Biochemist: The target is ATP phosphoribosyltransferase from Aspergillaceae: MSTSSAGPERYKLIFFVPLEHVEQCKEAVFATGAGCFPGGKYTKCCFQTQGQGQFLPSGGANPAIGAVGQLERVEEMKVEVMCVGRSIMLDAVRELIKAHPYEEVAYEVYRMEEV

The starting antibody Fv, numbered sequentially along each chain, is: VH: QVQLVQSGAEVKKPGSSVKVSCKASGGDFKRSTIGWVRQAPGQGLEWVGSVRVFLDVENYARKFQGRVTITADKSSNIAYMELTSLRFEDTAVYYCARLSRYSRIYHHSFFYRVADVWGQGTTVTVSS VL: QSALTQPPSASGSPGQSVTISCTGTYNKDGKLRYVSWYQQHAGKVPKLMIFEVNKRRSGVPDRFSGSKSGNTASLTVSGLQAEDEADYYCSSLARPPKARVFGGGTKLTVL

Modelled complex:
Amino acid sequence: MSTSSAGPERYKLIFFVPLEHVEQCKEAVFATGAGCFPGGKYTKCCFQTQGQGQFLPSGGANPAIGAVGQLERVEEMKVEVMCVGRSIMLDAVRELIKAHPYEEVAYEVYRMEEV
Amino acid sequence: QVQLVQSGAEVKKPGSSVKVSCKASGGDFKRSTIGWVRQAPGQGLEWVGSVRVFLDVENYARKFQGRVTITADKSSNIAYMELTSLRFEDTAVYYCARLSRYSRIYHHSFFYRVADVWGQGTTVTVSS
Amino acid sequence: QSALTQPPSASGSPGQSVTISCTGTYNKDGKLRYVSWYQQHAGKVPKLMIFEVNKRRSGVPDRFSGSKSGNTASLTVSGLQAEDEADYYCSSLARPPKARVFGGGTKLTVL
Repeated sequence: MSTSSAGPERYKLIFFVPLEHVEQCKEAVFATGAGCFPGGKYTKCCFQTQGQGQFLPSGGANPAIGAVGQLERVEEMKVEVMCVGRSIMLDAVRELIKAHPYEEVAYEVYRMEEV
Repeated sequence: QVQLVQSGAEVKKPGSSVKVSCKASGGDFKRSTIGWVRQAPGQGLEWVGSVRVFLDVENYARKFQGRVTITADKSSNIAYMELTSLRFEDTAVYYCARLSRYSRIYHHSFFYRVADVWGQGTTVTVSS
Repeated sequence: QSALTQPPSASGSPGQSVTISCTGTYNKDGKLRYVSWYQQHAGKVPKLMIFEVNKRRSGVPDRFSGSKSGNTASLTVSGLQAEDEADYYCSSLARPPKARVFGGGTKLTVL
């Protein structure tokens, strides 16, 4: 890996959660130091949007929601939080998993380019 | 081929603790989830809990919350289950198992894992 | 009692079919989720047979099949053989907390 920056690497944590559990998950994530911008002037920072996920369970699926062959739509919150440093990112993912209502949590982590 | 080999049988007194080990070979232990299931004599299977090794995130069945600690040592490929304040009813065979996840689609995870590889079991006997 | 109810025993003669049921009894919405089936011979470790309701694990004979209707899952063993004599456990997820549960088990006897 080539390093050209003096600062810690930055990550975008994106997760999806039912509306009634979003604040619970956000607070768990923020408690790790996620959502804090360099300089410390802004904390608990995120972007969230209410949206609709969809999927079509196929013949081999056994979905928790919906039925095979029927297009399903699920109301959910998408939350985006920046994490400065790998240790904060990993802590945020751990606390998200603990706080989230599902055993398998829908989340992604992207490493952010410095531009 | 993933294999799980557990530590040997233990005899313990009530009130003591036990720590069972589960050594993994083959596969990618670091990316694994290791679950624990027990079976009392003549009884059925009972879920104890799990650890997601890479993230070091535990999930414990409510019955065991406060008495069980499940951990993993990535460097040695060993998962551990420690059960404290042992009672006579904790006498059982304790199994470790690898929990494999069903394929993730798009941005939703399936909320499901299956125990597809099992250790040989460790008999824990709690007696006076 | 387990949140998943299985008959304590089942039996059949060689060549017959036997069906073992697994019914959720504590589930508020009456639906089973992510059903799997495990076989355990006496003195042996459990073995995953069926996952995701009806998918056979590699190496499991196709005479083992799974299905689900409403809050009841079924394991069917057709062409019953002596080696099928074992305990069979269903497993699913319980709500809340997010916890895995097993049925009480069914002892299958081959007559």

Structural biologist: All structures and outcomes here come from computational prediction, not from experimental measurement.

Biochemist: What does heavy-chain Phe110Lys do?

Structural biologist: This CDR-H3 phenylalanine only grazes target Glu104. With lysine, predicted binding is improved, and the design becomes the incumbent. Lys110 rests against target Tyr102, and its positive charge may suit the acidic surroundings.

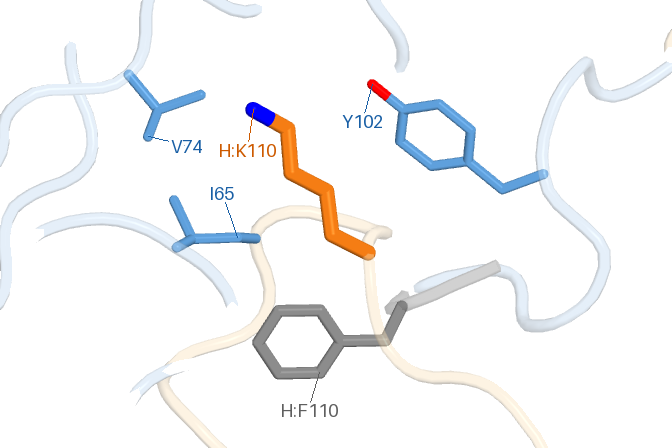
Heavy-chain Phe110Lys near target Ile65, Val74 and Tyr102, with the old side chain overlaid in gray, the new one orange and the target blue. In every panel, a dashed line is a polar contact in that particular model; some don't hold up in repeat predictions, and the text doesn't count them.

Biochemist: And heavy-chain His107Phe + His108Thr with light-chain Lys55Asn + Pro97Tyr?

Structural biologist: The histidines touch target Phe16 and Val74, respectively. Lys55 skims target Asn62, and Pro97 has no stable contact. The modelled interaction gets much stronger, so all four carry forward. Phe107 covers target Phe16, Gly53, Gln54 and Phe55, while Thr108 makes only light contact. Asn55 hydrogen-bonds to target Asn62, and Tyr97 meets target Tyr102 and pairs backbones with Glu103. Aromatic packing and added hydrogen bonds plausibly help, but the credit is shared.

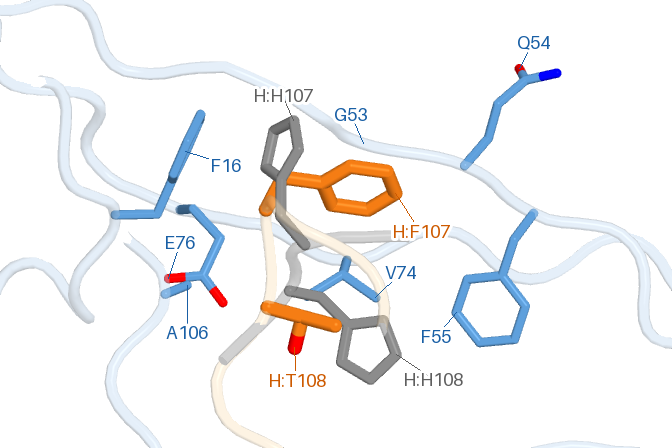
Heavy-chain His107Phe + His108Thr with target Phe16, Gly53, Gln54, Phe55, Val74, Glu76 and Ala106.

Biochemist: How does heavy-chain Phe107Leu compare?

Structural biologist: It replaces the ring lying across target Phe16 and Phe55, and predicted affinity is far lower. Leucine finds no lasting contact, and neighboring heavy-chain Tyr106 and Ser109 lose contacts too. Hydrophobicity alone seems insufficient; a flat ring probably steadies the loop.

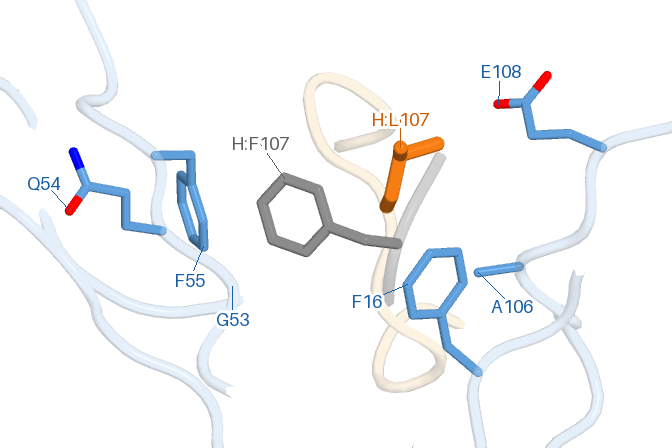
Heavy-chain Phe107Leu with target Phe16, Gly53, Gln54 and Phe55.

Biochemist: What about heavy-chain Lys110Tyr with light-chain Arg100His?

Structural biologist: In the incumbent, Lys110 lies against target Ile65, and Arg100 forms a salt bridge with target Glu103. The pair underperforms in silico. Tyr110 reaches target Val74 as well, but His100 offers Glu103 a hydrogen bond in place of the bridge. Losing positive charge at either position could explain it.

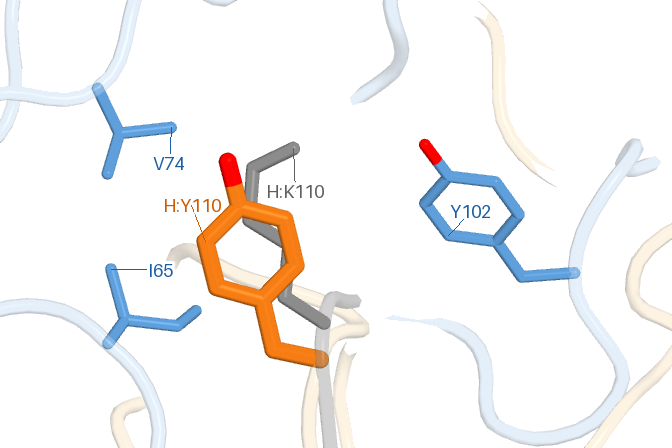
Heavy-chain Lys110Tyr with target Ile65, Val74 and Tyr102.

Biochemist: Take heavy-chain Thr108Ile + Arg113Tyr.

Structural biologist: Thr108 brushes target Val74, Glu76 and Ala106. Arg113 salt-bridges target Glu104 and makes a backbone hydrogen bond to Glu103. The combination is computed to be strongly unfavorable. Ile108 reaches target Phe55 and Val74, and Tyr113 hydrogen-bonds to Glu104, but the bridge is gone and heavy-chain Lys110 and Phe111 leave target Ile65. Lost charge pairing or a displaced loop may be responsible.

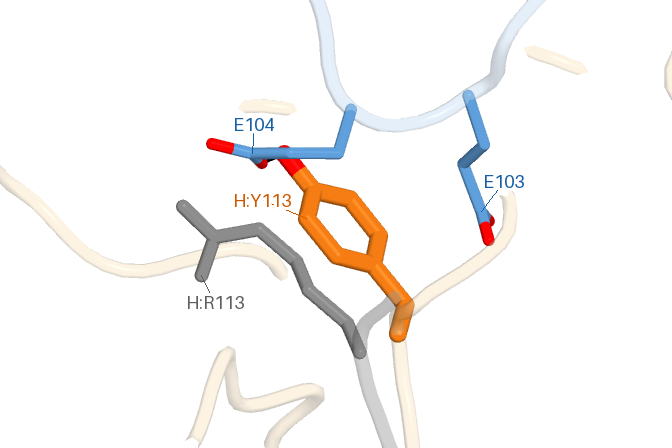
Heavy-chain Arg113Tyr with target Glu103 and Glu104.

Biochemist: And light-chain Asn54Ser?

Structural biologist: This CDR-L2 asparagine has only glancing contact with target Asn62. Predicted binding is essentially unchanged, and the incumbent stays. Serine sits against the same residue, so either small polar side chain appears acceptable.

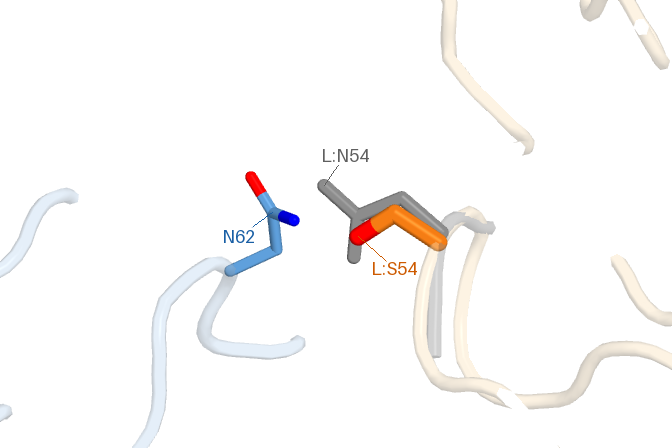
Light-chain Asn54Ser with target Asn62.

Biochemist: What happens with heavy-chain Arg113Asp?

Structural biologist: That arginine engages target Glu103 and Glu104. The modelled interaction gets much weaker. The complex cannot be placed reliably, so new contacts are unknown, though an aspartate would be expected to repel both glutamates.

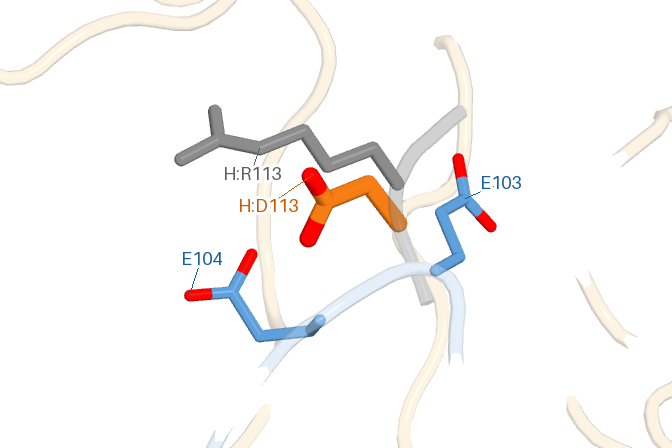
Heavy-chain Arg113Asp with target Glu103 and Glu104.

Biochemist: How about heavy-chain Thr33Val + Arg101Leu?

Structural biologist: Thr33, in CDR-H1, has no regular target partner, while Arg101 salt-bridges target Glu104. This design outperforms the incumbent in silico and replaces it. Val33 stays out of contact, and Leu101 leans on Glu104. Heavy-chain Arg52 now bridges that glutamate and also reaches target Ile97 and the Glu103 backbone. Perhaps one arginine makes way for a better-placed one, though neither substitution is isolated.

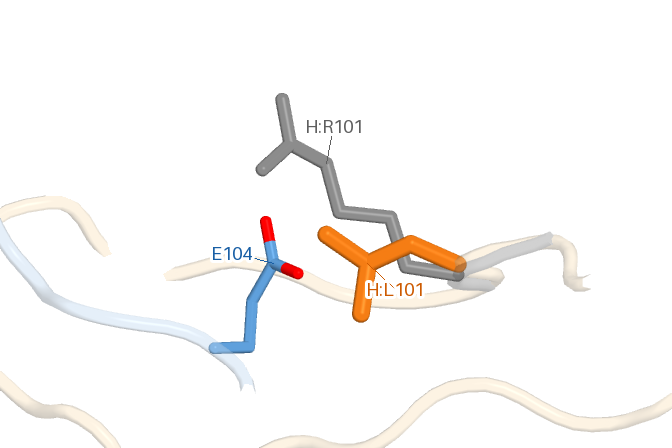
Heavy-chain Arg101Leu with target Glu104.

Biochemist: What does light-chain Lys98Ile do?

Structural biologist: This CDR-L3 lysine hydrogen-bonds to the backbone of target Ile97, Lys98 and His100, and runs along Pro101 through Glu103. Predicted binding is sharply reduced. Isoleucine holds none of those contacts, and light-chain Tyr97 loses target Tyr102. The lysine probably caps the carbonyls at the end of a target helix, which a hydrocarbon side chain cannot do.

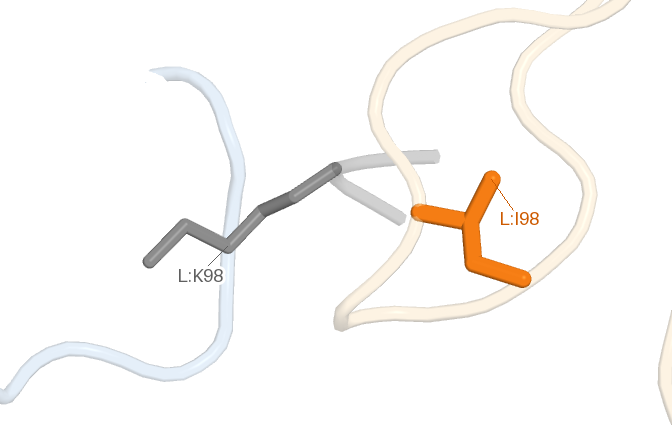
Light-chain Lys98Ile, with the old binder overlaid on the new pose and no target residue near enough to draw.

Biochemist: And heavy-chain Phe54Ser + Ser103Asn with light-chain Asn55Gln + Lys98Arg?

Structural biologist: Phe54 skims target Arg86, Ser103 has no consistent partner, Asn55 bonds to the target Asn62 backbone, and Lys98 holds the helix end. Predicted affinity is lower. Ser54 and Asn103 make no stable contact, Gln55 keeps its bond, and Arg98 adds one to the target Tyr102 backbone. With so much preserved, the contacts don't explain the decline.

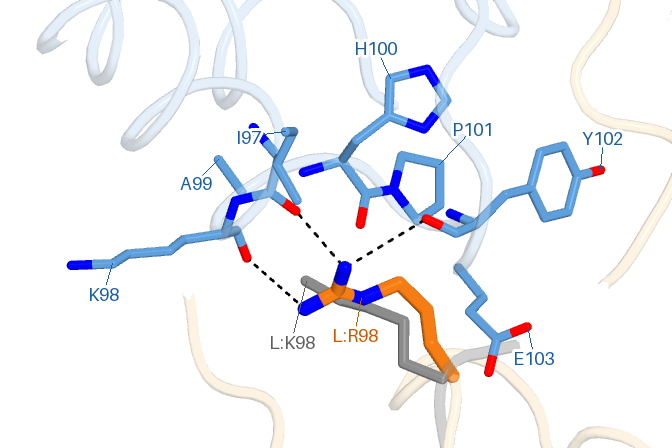
Light-chain Lys98Arg with target Ile97 through Glu103.

Biochemist: Consider heavy-chain Arg52Gln + Leu101Arg + Arg104Glu with light-chain Leu93Met.

Structural biologist: Arg52 engages target Ile97, Glu103 and Glu104, and Leu101 touches Glu104. Arg104 bonds to the target Tyr107 backbone, and Leu93 touches target Glu103. The set underperforms by a wide margin in silico. Arg101 regains its bridge and Met93 keeps contact, but Gln52 retains only Ile97, and the new heavy-chain glutamate disengages. Reduced positive charge against an acidic surface is a plausible cause.

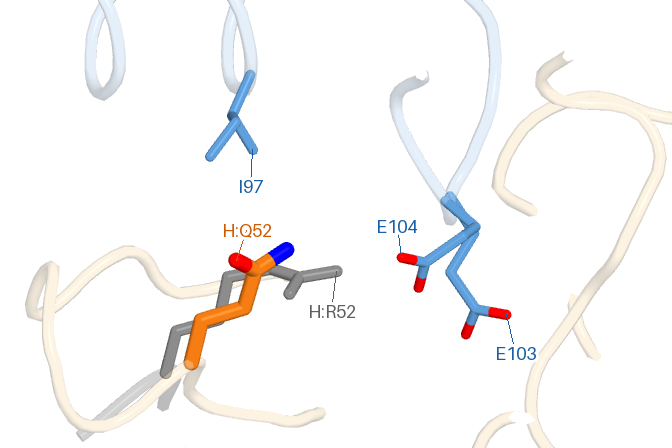
Heavy-chain Arg52Gln with target Ile97, Glu103 and Glu104.

Biochemist: What of heavy-chain Leu101Asn + Tyr106Arg + Lys110Trp with light-chain Pro96Lys?

Structural biologist: On the target, Leu101 meets Glu104, Tyr106 meets Phe16 and Glu108, Lys110 meets Ile65, and Pro96 grazes Pro101. Together they are computed to be highly unfavorable. Arg106 and Lys96 form salt bridges with target Glu108 and Glu20, respectively, and Trp110 spreads onto Val74 and Tyr102. However, Asn101 hardly reaches Glu104, position 106 leaves Phe16, and heavy-chain Thr108 loses a hydrogen bond to target Glu76. The new contacts apparently cannot compensate.

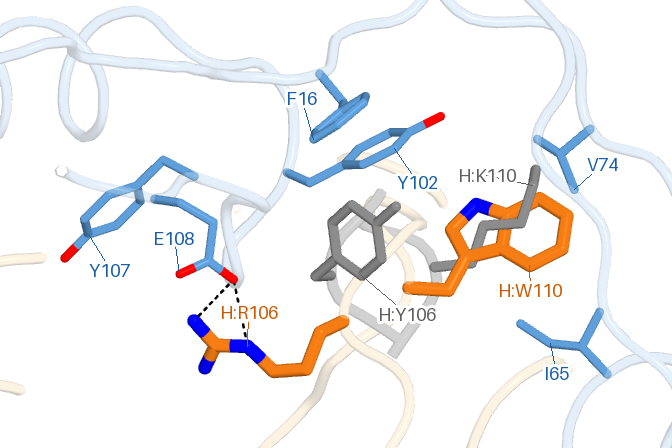
Heavy-chain Tyr106Arg + Lys110Trp with target Phe16, Ile65, Val74, Tyr102, Tyr107 and Glu108.

Biochemist: And heavy-chain Phe107Ser with light-chain Arg100Trp?

Structural biologist: Phe107 covers the target's Phe16 and Phe55 patch, and Arg100 bridges target Glu103. Predicted binding is greatly reduced. Serine just brushes Phe16, tryptophan just brushes Glu103, and heavy-chain Tyr106 and Thr108 lose contacts. Both the missing ring and the missing charge could contribute.

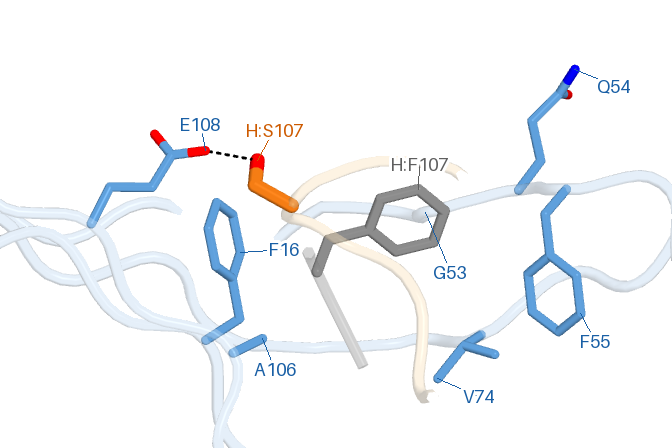
Heavy-chain Phe107Ser with target Phe16, Gly53, Gln54 and Phe55.

Biochemist: How does heavy-chain Tyr106Pro with light-chain Tyr97Glu fare?

Structural biologist: Tyr106 lies against target Phe16 and Glu108, while Tyr97 engages target Tyr102 and the Glu103 backbone. The modelled interaction gets weaker. Proline makes only faint contacts, and Glu97 makes none that persist. The likely costs are lost aromatic surface and an acid placed near target glutamates.

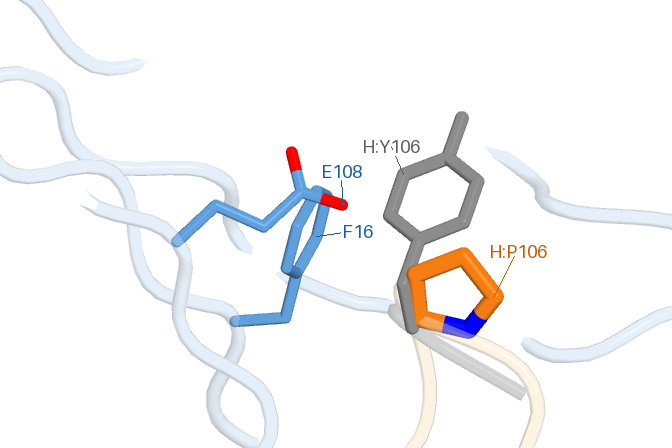
Heavy-chain Tyr106Pro with target Phe16 and Glu108.

Biochemist: What about heavy-chain Arg52Asn?

Structural biologist: This CDR-H2 arginine touches target Ile97, bonds to the Glu103 backbone and bridges Glu104. Predicted affinity is lower with asparagine. It keeps none of these contacts, presumably because it lacks both the reach and the charge.

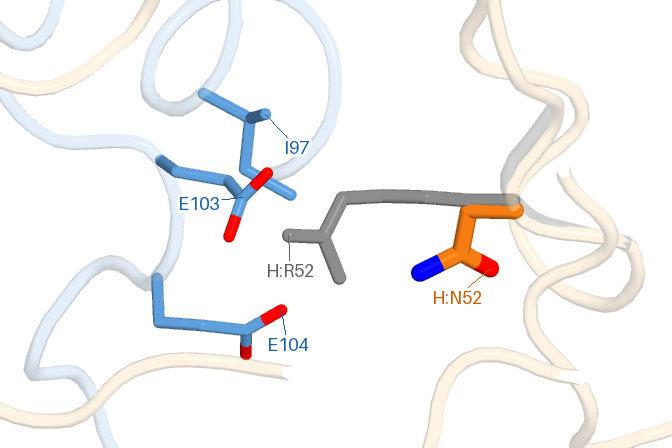
Heavy-chain Arg52Asn with target Ile97, Glu103 and Glu104.

Biochemist: And heavy-chain Phe107Glu?

Structural biologist: The ring spans target Phe16, Gly53, Gln54 and Phe55, and the substitution is computed to be very unfavorable. Glutamate retains only Phe55, while heavy-chain Tyr106 leaves Phe16 and Ser109 loses its bonds to the target backbone. As with leucine and serine, the loop seems to need the ring's support.

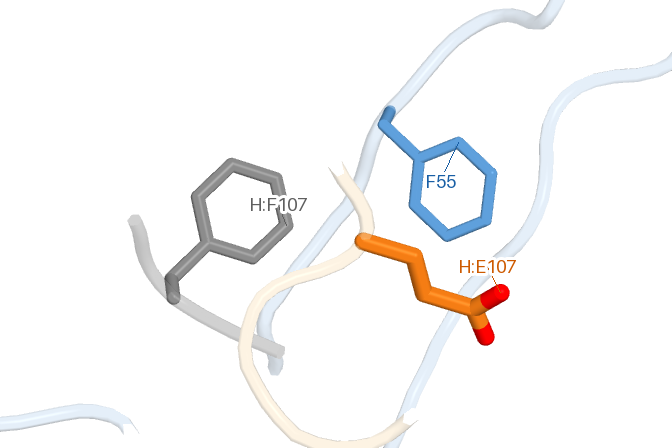
Heavy-chain Phe107Glu with target Phe55, the old binder overlaid on the new pose.

Biochemist: What does heavy-chain Phe111Leu do?

Structural biologist: Phe111 rests on target Ala64 and Ile65. Without it, the modelled interaction gets far weaker. Leucine leaves that loop and merely grazes target Glu104, and light-chain Asn55 loses its bond to the target Asn62 backbone. The larger ring probably holds this target loop against the antibody.

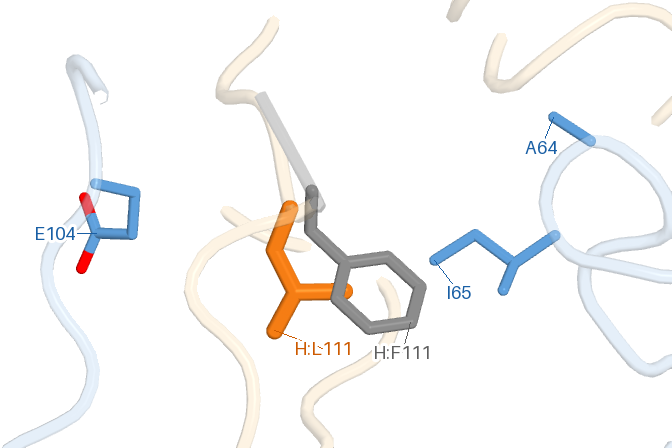
Heavy-chain Phe111Leu with target Ala64, Ile65 and Glu104.

Biochemist: Which design is best overall?

Structural biologist: The one carrying heavy-chain Thr33Val + Arg101Leu + His107Phe + His108Thr + Phe110Lys and light-chain Lys55Asn + Pro97Tyr. Its predicted binding is greatly improved over the start, with a confidently modelled interface. Its sequence is: VH: QVQLVQSGAEVKKPGSSVKVSCKASGGDFKRSVIGWVRQAPGQGLEWVGSVRVFLDVENYARKFQGRVTITADKSSNIAYMELTSLRFEDTAVYYCARLSLYSRIYFTSKFYRVADVWGQGTTVTVSS VL: QSALTQPPSASGSPGQSVTISCTGTYNKDGKLRYVSWYQQHAGKVPKLMIFEVNNRRSGVPDRFSGSKSGNTASLTVSGLQAEDEADYYCSSLARPYKARVFGGGTKLTVL

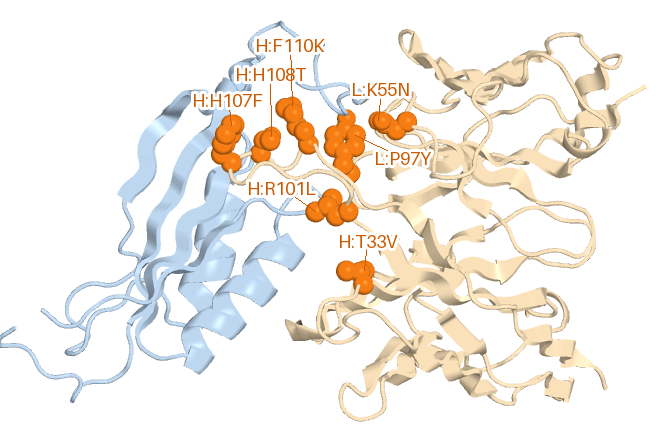
The whole final complex, with the target pale blue, the binder pale orange and side chains that differ from the start as orange spheres.

Biochemist: So what does this target want from a binder?

Structural biologist: The predictions favor aromatic rings at heavy-chain 107, over target Phe16 and Phe55, and at heavy-chain 111, on target Ala64 and Ile65. They favor arginines at heavy-chain 52 and 113 facing target Glu104, and lysine at light-chain 98 for the backbone around target Ile97 to His100. Lysine is also preferred to phenylalanine at heavy-chain 110.

Evidence from combined substitutions, which is less certain, supports tyrosines at heavy-chain 106 and light-chain 97, asparagine at light-chain 55, and arginine at light-chain 100 for target Glu103. The predictions discourage swapping the key rings for leucine, neutralizing the anchoring charges, or putting acids near the target's glutamates. An extra salt bridge is no guarantee, since placement appears to matter as much as charge.